# Substitutions in a minibinder against a DUF2190 family protein

Our target is a DUF2190 family protein from Rhodospirillales.

Target sequence: MALTNDRDTVERRAPTIRDFGLAGGAVIHAGALAVLKDGWVRPGFTGTGLVAAGRAESRVDNSGGADGDRRVKVKAGTFRFDSATAPAADAITAADIGKVAYIVDDHTVARTDGAGTRSPAGLIWDVDASGVWVRIG

Starting minibinder: SIVNSMANTLLFFDDEKVLARTFRYQFENGIVSEDEAREAVRKLARKKIKDDPGLQREYVDAFAAAAGKGDYEGMAATVMKVNAA

A model of the two together, with the target as the first chain:
């Protein structure tokens, strides 16, 4: 049913930073591409069903803990990651600006979904000599 | 660093069929060598099976045997067993 009156839709203060529980057994480094799976954050990896959450803002070690025993702040935004270099089809170039990049690991993105083995990282915003700028969140 | 990235990735896999497909893609495209994958499994086994080096070695050897045959399903099944240990 559509609205029949105006709504005071509240804007979130500091909308790009979220605090998540870290998966049990995980270690995440500051600067890592962070992903959500089943409500817990993990460092980026090759897998299906992952949701890119942004950049991890600190190092957090939950290697001896259960799911959620440690928490990590994750920032949404446009960040520079490395491109895959092999096979050639996975290497991201400026021709790919505007396309979706796919998660390879916690610092690497690829042009393709790896024959159905990867999850989207975000929009390829820019490509330069330093790496691939990916808009996440 | 590829060994460490892979070991962390193997820790989080929960779909054996996707893992087998991942091994196929990575090996057929030369992304990961057999030696690199074996070392990643050794790291995983040390983490999951802390007090039984014999069992660690058994799983690493099973993985290597599957990899030598191009048996990607067997490789994935071995990793799933290590994670369940």
């Amino acid at each position: 049913m559509a609205l029949t009156n105006d709504r005071d839709t509240v804007e979130r203060r500091a909308p790009t930073i979220r605090d998540f529980g870290l998966a049990g057994g995980a270690v995440i480094h500051a600067g890592a591409l962070a992903v959500l799976k089943d409500g817990w954050v993990r460092p980026g990896f090759t897998g299906t069903g992952l949701v890119a959450a942004g950049r991890a803002e600190s190092r957090v070690d939950n290697s001896g803990g259960a799911d959620g025993d440690r928490r990590v702040k994750v920032k949404a935004g446009t960040f520079r990651f490395d491109s895959a270099t092999a096979p050639a089809a996975d290497a991201i170039t400026a021709a790919d600006i505007g396309k979706v990049a796919y998660i390879v690991d916690d610092h690497t993105v690829a042009r393709t979904d790896g024959a159905g083995t990867r999850s989207p990282a975000g929009l390829i915003w820019d490509v330069d000599a330093s790496g691939v700028w990916v808009r996440i969140g | 660093s590829i060994v460490n990235s892979m070991a962390n990735t193997l820790l989080f896999f929960d779909d054996e069929k996707v893992l087998a497909r991942t091994f196929r893609y990575q090996f057929e495209n030369g992304i990961v060598s057999e030696d690199e994958a074996r070392e990643a499994v050794r790291k995983l086994a040390r983490k999951k099976i802390k007090d039984d080096p014999g069992l660690q070695r058994e799983y690493v050897d099973a993985f290597a045997a599957a990899a030598g045959k191009g048996d990607y399903e067997g490789m994935a099944a071995t990793v799933m067993k290590v994670n369940a240990a």

Every structure and binding outcome we discuss comes from computation, and none has been measured.

## 1. Y25W

We begin with Y25W. In the binder's second helix, Y25 rests against the target's P87, G114 and A115 and hydrogen-bonds to its D90. On this prediction, Y25W would bind far more weakly than the parent, our best design so far, which we keep. The variant cannot be placed reliably on the target. Tryptophan is bulkier and lacks the hydroxyl, so both fit and hydrogen bonding may suffer.

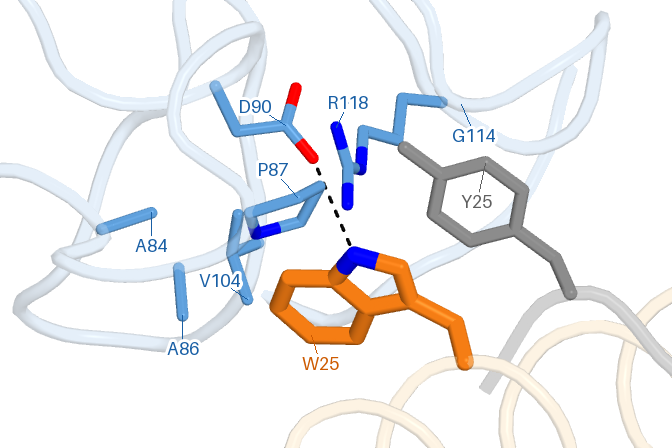
Y25W, with the old side chain in gray, the new one in orange, and target residues including P87, D90 and G114 in blue. The close-ups each come from a single predicted structure, whose polar contacts are dashed; the text counts only contacts that most of the models share.

## 2. F12L/K47F

Now take F12L/K47F. The binder's F12, in helix 1, lies against target A26, R42, P43 and F45, while its K47, in helix 3, hydrogen-bonds to the backbone of target G25. The predicted outcome is a large loss of binding, and the parent stays. No trustworthy binding arrangement emerges. Losing the ring at 12 is a plausible cause, but this step cannot separate the two substitutions.

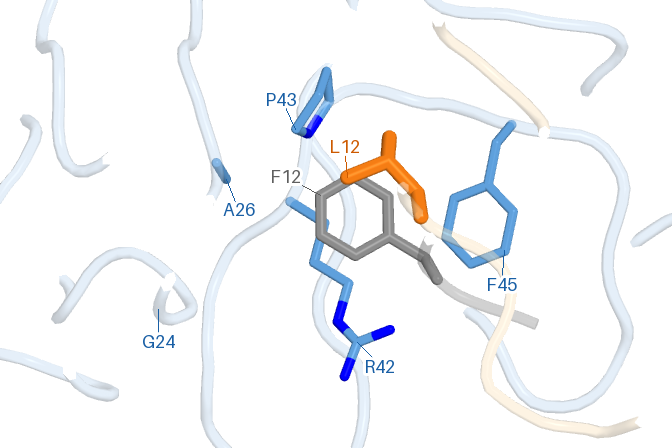
F12L with target A26, R42, P43 and F45.

## 3. T22I/A67L

In helix 2, the binder's T22 touches target T117, while A67, in helix 4, has no lasting contact with the target. The T22I/A67L form is predicted to perform far better than the parent, and we carry both substitutions forward.

I22 reaches target T46 as well as T117, L67 still makes no consistent contact, and binder F13 loses target T46. Isoleucine may suit the threonines' methyl groups, or leucine may steady the binder's fold. We cannot credit either alone.

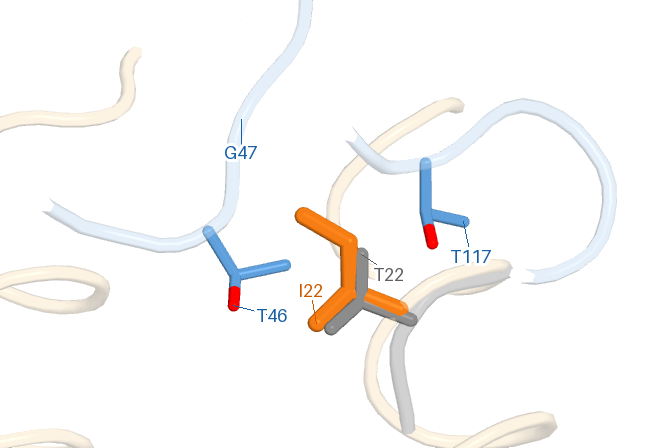
T22I with target T46, G47 and T117.

## 4. F13L

In our new parent, F13 sits in the loop after helix 1, against target F45, G47 and T48. The computed verdict on F13L is beneficial, so it joins the parent. Leucine only grazes target F45, T46 and G47, but binder V18 gains contact with target T48, and binder I31 with target A86. Perhaps the smaller side chain lets the rest of the binder settle.

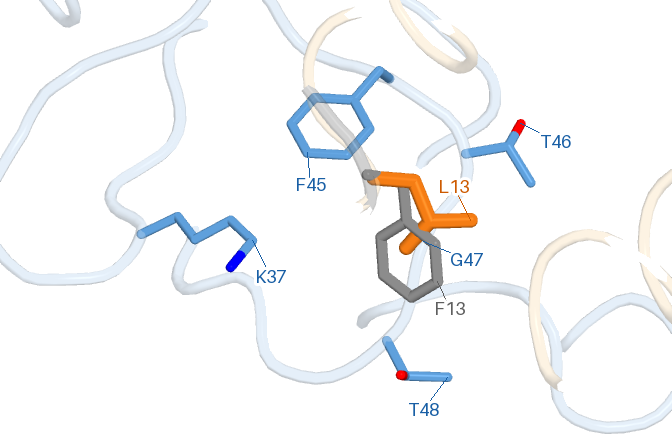
F13L with target F45, T46, G47 and T48.

## 5. L13I/K47R

The binder's L13 brushes target F45, T46 and G47, and its K47 touches and hydrogen-bonds to target G25. The L13I/K47R change leaves predicted affinity about the same, so we keep the parent. Isoleucine makes the same light contacts, and arginine retains G25 while adding a hydrogen bond to the backbone of target S63. That bond may be too exposed to water to add much.

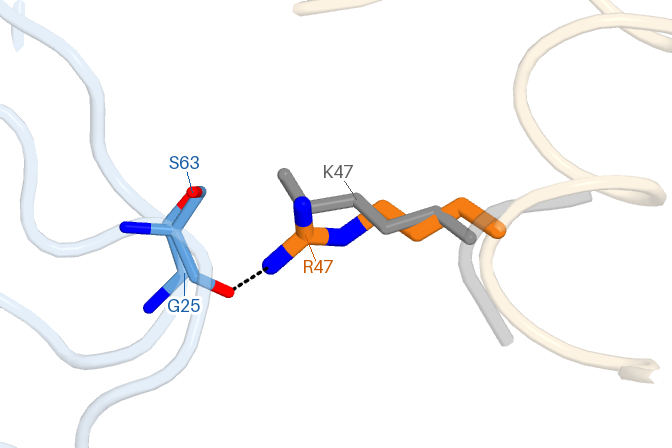
K47R with target G25 and S63.

## 6. I22T

I22T restores the binder's original threonine, replacing the isoleucine that contacts target T46 and T117. For I22T, predicted binding is steady, and the parent stands. Threonine holds T46 and loses T117. So isoleucine appears dispensable in this background, which raises the possibility that A67L contributed in step 3, although the contacts cannot explain how.

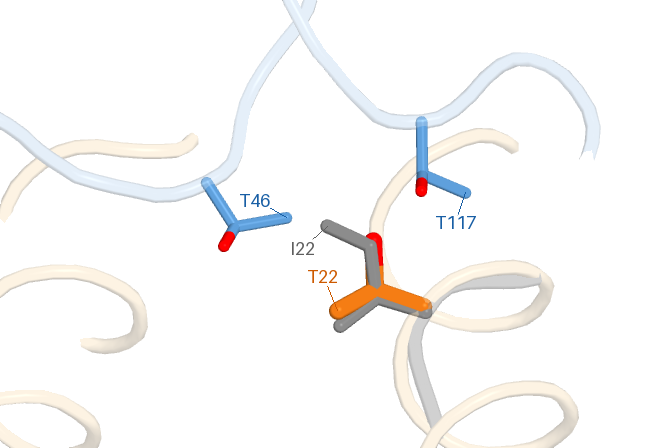
I22T with target T46 and T117.

## 7. I22M/K47I

Here we replace binder I22, against target T46 and T117, and binder K47, bonded to target G25. On this prediction, I22M/K47I would make no real difference to binding, and we take neither forward. Methionine keeps both threonines, while I47 has no stable target contact. Binder N8 gains a hydrogen bond to the backbone of target G44, and binder V18 reaches target T117. Either the G25 bond matters little or these gains offset it.

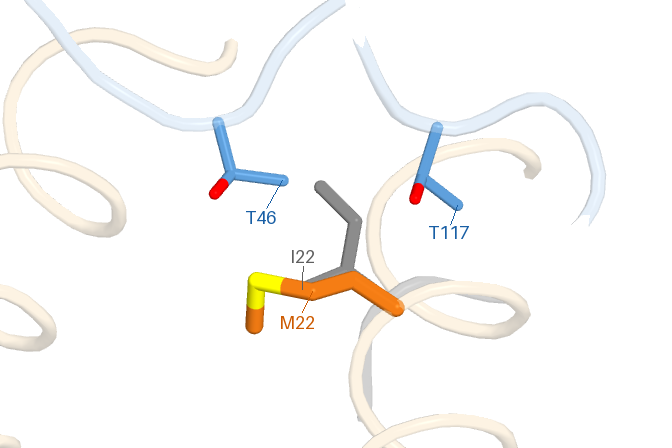
I22M with target T46 and T117.

## 8. Y25L

We return to binder Y25, with its ring against target P87, G114 and A115 and its bond to D90. The modelled outcome of Y25L is a loss of binding, so tyrosine stays. Leucine retains only G114. Elsewhere, binder T9, I31 and K47 lose their packing against target T46, P87 and G25, respectively. Since tryptophan also fares poorly, the site probably favors tyrosine's particular combination of ring and hydroxyl.

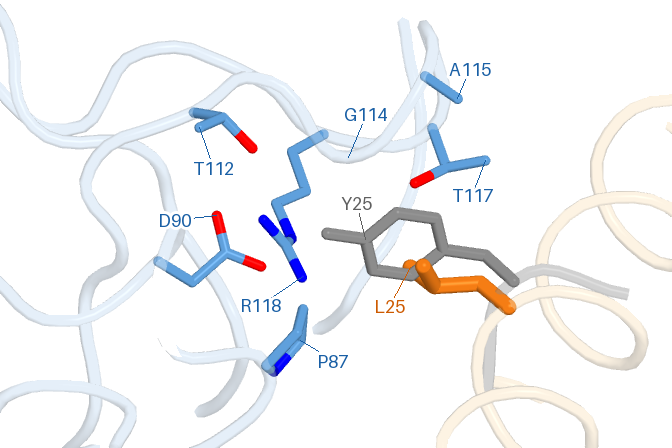
Y25L with target P87, D90, G114 and A115.

## 9. I31M

The binder's I31, in the loop after helix 2, leans on target A86 and P87. In the model, the I31M form performs on a par with the parent, which we retain. Methionine touches only P87. Binder R21 picks up target T117, and binder T9 loses packing against target T46. A nonpolar side chain beside the proline may be enough here.

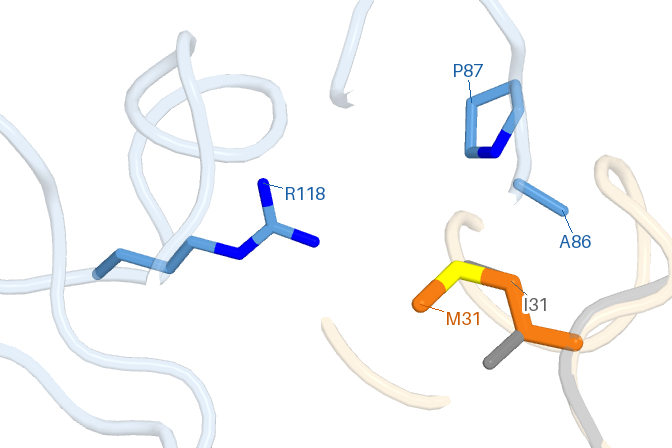
I31M with target A86, P87 and R118.

## 10. V18H/R21Y

Both positions lie in binder helix 2, where V18 touches target T48 and R21 hydrogen-bonds to the backbone of target A115. The computed verdict on V18H/R21Y is strongly detrimental, and we stay with the parent.

Histidine keeps T48, and tyrosine keeps the A115 bond while resting on A115 and T117. But look at binder Y25: it gains target T117 and loses both P87 and the D90 bond. Binder I31 also loses target A86. The new rings may together displace Y25, though we cannot say which matters more.

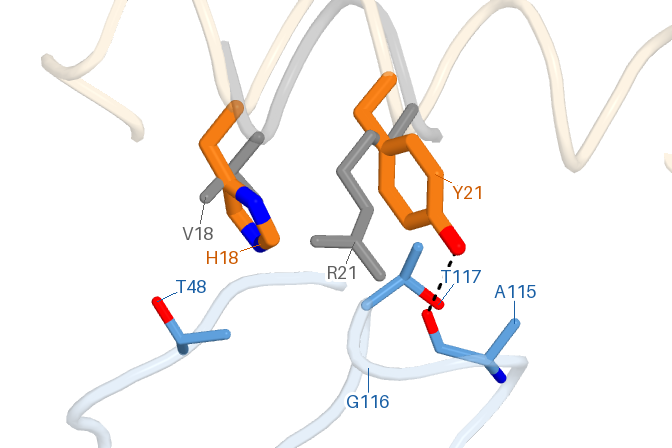
V18H/R21Y with target T48, A115, G116 and T117.

## 11. L13P

Next comes L13P, in the binder loop that skims target F45, T46 and G47. This change sharply decreases predicted affinity, so leucine stays. Proline still brushes F45 and T46, but the binder shifts. Its L11 meets target P43 and F45, its S5 loses contact and hydrogen bonding with target D105, and its T9 loses a hydrogen bond to the backbone of target T46. Proline's constrained backbone probably reshapes the loop and repositions helix 1.

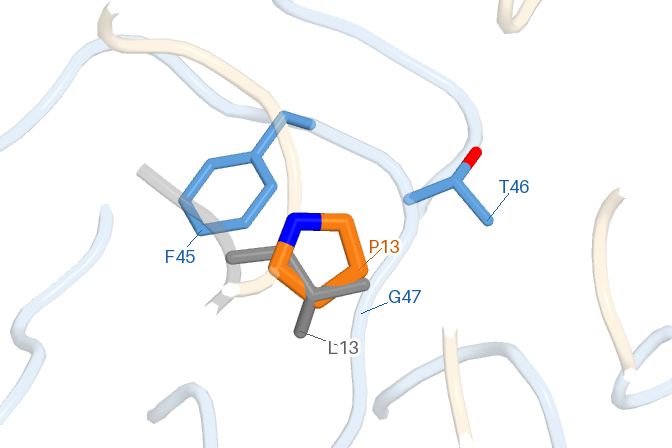
L13P with target F45, T46 and G47.

## 12. V18L/K47Y

Binder V18 contacts target T48, and binder K47 bonds to target G25. For V18L/K47Y, computed binding holds steady, and the parent is unchanged. Leucine spreads across target G47, T48 and T117. Tyrosine touches target G25 and S63 and bonds to the S63 backbone, while binder L13 presses closer to target F45. Broader contact evidently need not improve the prediction.

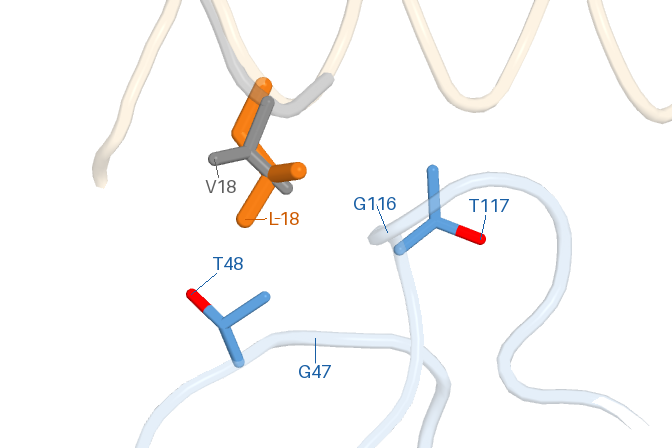
V18L with target G47, T48, G116 and T117.

## 13. F12M

Now binder F12 changes alone, at its site against target A26, R42, P43 and F45. On this prediction, F12M would make binding much weaker, so we keep phenylalanine. Methionine loses P43 and retains the others, and binder L13 moves closer to target F45. A flexible chain seems a poor replacement for a flat ring here, which also fits the result with leucine in step 2.

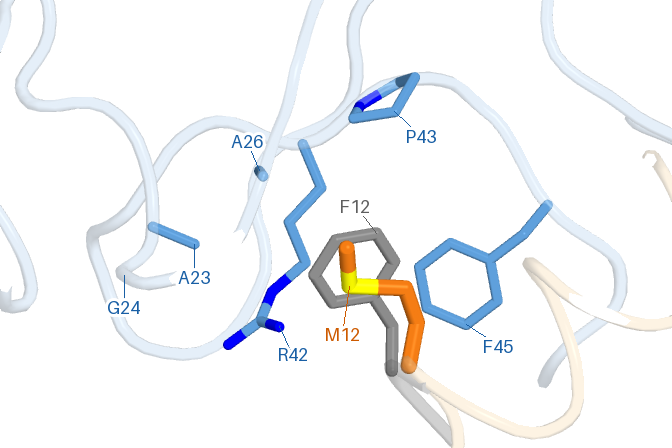
F12M with target A26, R42, P43 and F45.

## 14. L13T

L13T puts a small polar residue where the binder's leucine lightly meets target F45, T46 and G47. The predicted outcome is no real change in binding, and the parent remains. Threonine just brushes F45. Leucine's own contacts therefore seem to contribute little, consistent with relief of crowding in step 4.

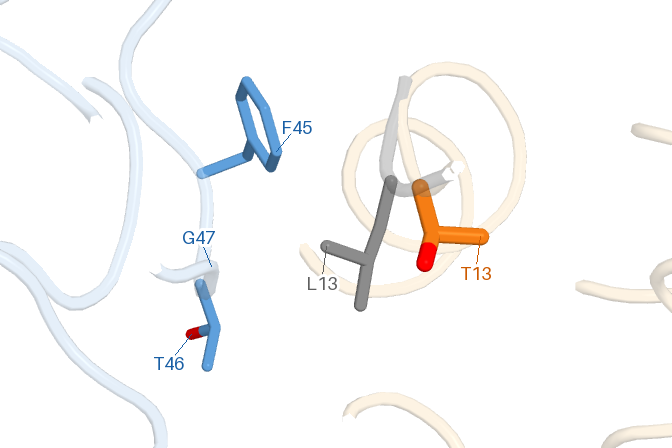
L13T with target F45, T46 and G47.

## 15. L11V/R21A

The binder's L11, in helix 1, grazes target G25, and its R21 bonds to the backbone of target A115. The L11V/R21A form is predicted to perform worse than the parent, and we set it aside. Valine has no persistent target contact, alanine only skims target T117, and binder K47 loses packing against G25. Shortening either side chain could be responsible, as could valine's weaker preference for helices.

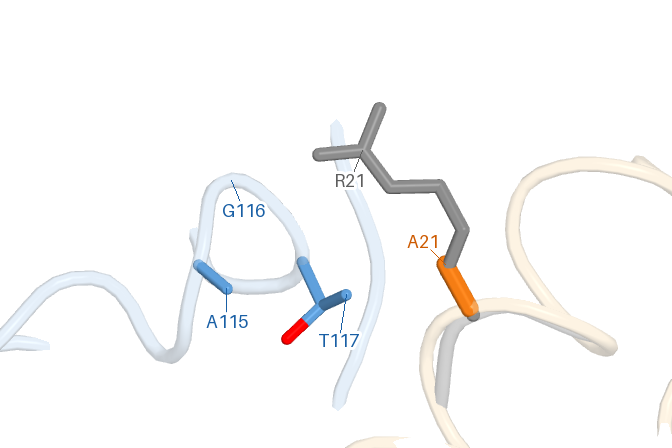
R21A with target A115, G116 and T117.

## 16. K47L

With K47L, we change only the binder lysine that touches and hydrogen-bonds to target G25. The computed verdict is inconsequential, so the parent stays. Leucine makes just glancing contact with target S63, and binder T9 loses packing against target T46. The G25 bond appears expendable, which points further toward F12L as the cause in step 2.

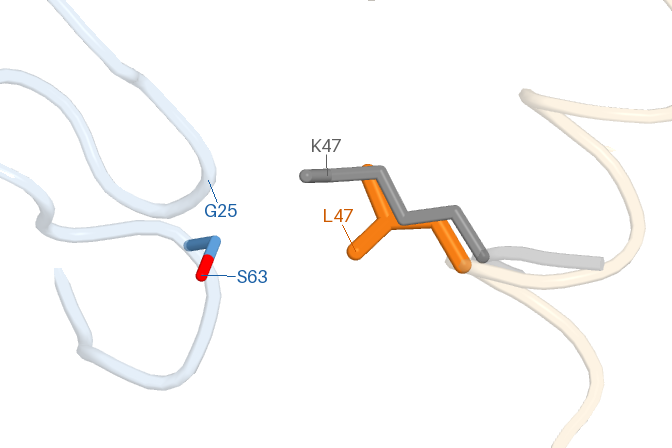
K47L with target G25 and S63.

## 17. R21K

R21K keeps the positive charge at the binder position that bonds to the backbone of target A115. This change does not appreciably alter predicted affinity, and we retain arginine. Lysine loses the bond and only grazes target T117. Losing that bond is thus unlikely to explain step 15 by itself; length, charge or L11V may matter instead.

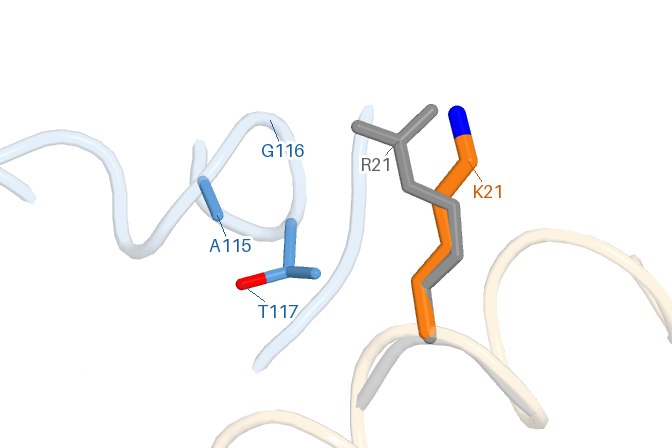
R21K with target A115, G116 and T117.

## 18. I22V/N29E

In helix 2, binder I22 meets target T46 and T117, and binder N29 meets target P87. For I22V/N29E, modelled binding is steady, so we keep the parent. Both new residues preserve those contacts, although binder I31 loses target A86. Valine seems large enough, and glutamate can probably rest on the proline with its charge toward water.

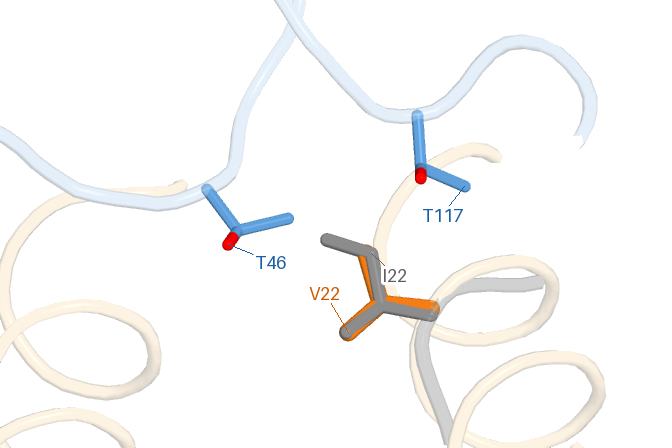
I22V with target T46 and T117.

## What the predictions favor

Our best design comes from step 4. It carries F13L/T22I/A67L and is predicted to bind far better than the starting design, with a confidently modelled interface.

Final sequence: SIVNSMANTLLFLDDEKVLARIFRYQFENGIVSEDEAREAVRKLARKKIKDDPGLQREYVDAFAAALGKGDYEGMAATVMKVNAA

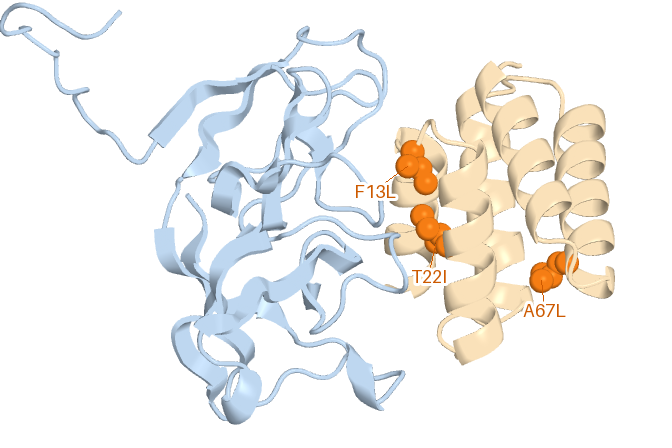
The whole final complex, with the target in pale blue, the binder in pale orange and side chains that differ from the start as orange spheres.

So what does this target want? The predictions favor two aromatic anchors on the binder: phenylalanine at 12, against target A26, R42, P43 and F45, and tyrosine at 25, against target P87, G114 and A115 and bonded to D90. Around them, binder S5 and T9 hydrogen-bond to target D105 and T46, and binder D14 forms a salt bridge with target K37, though it also lies near the like-charged D38. None of those three supporting positions is tested by substitution.

At binder position 13, the predictions prefer leucine to phenylalanine and accept isoleucine or threonine. They tolerate valine or leucine at 18, arginine or lysine at 21, and isoleucine or methionine at 31. Positions 22 and 47 accept varied side chains, and extra contacts at 47 bring no evident reward. L67 is worth retaining, though its role is unresolved.

Above all, the predictions argue against replacing either anchor, putting proline at 13, introducing rings at 18 and 21 together, or shortening 11 and 21 together.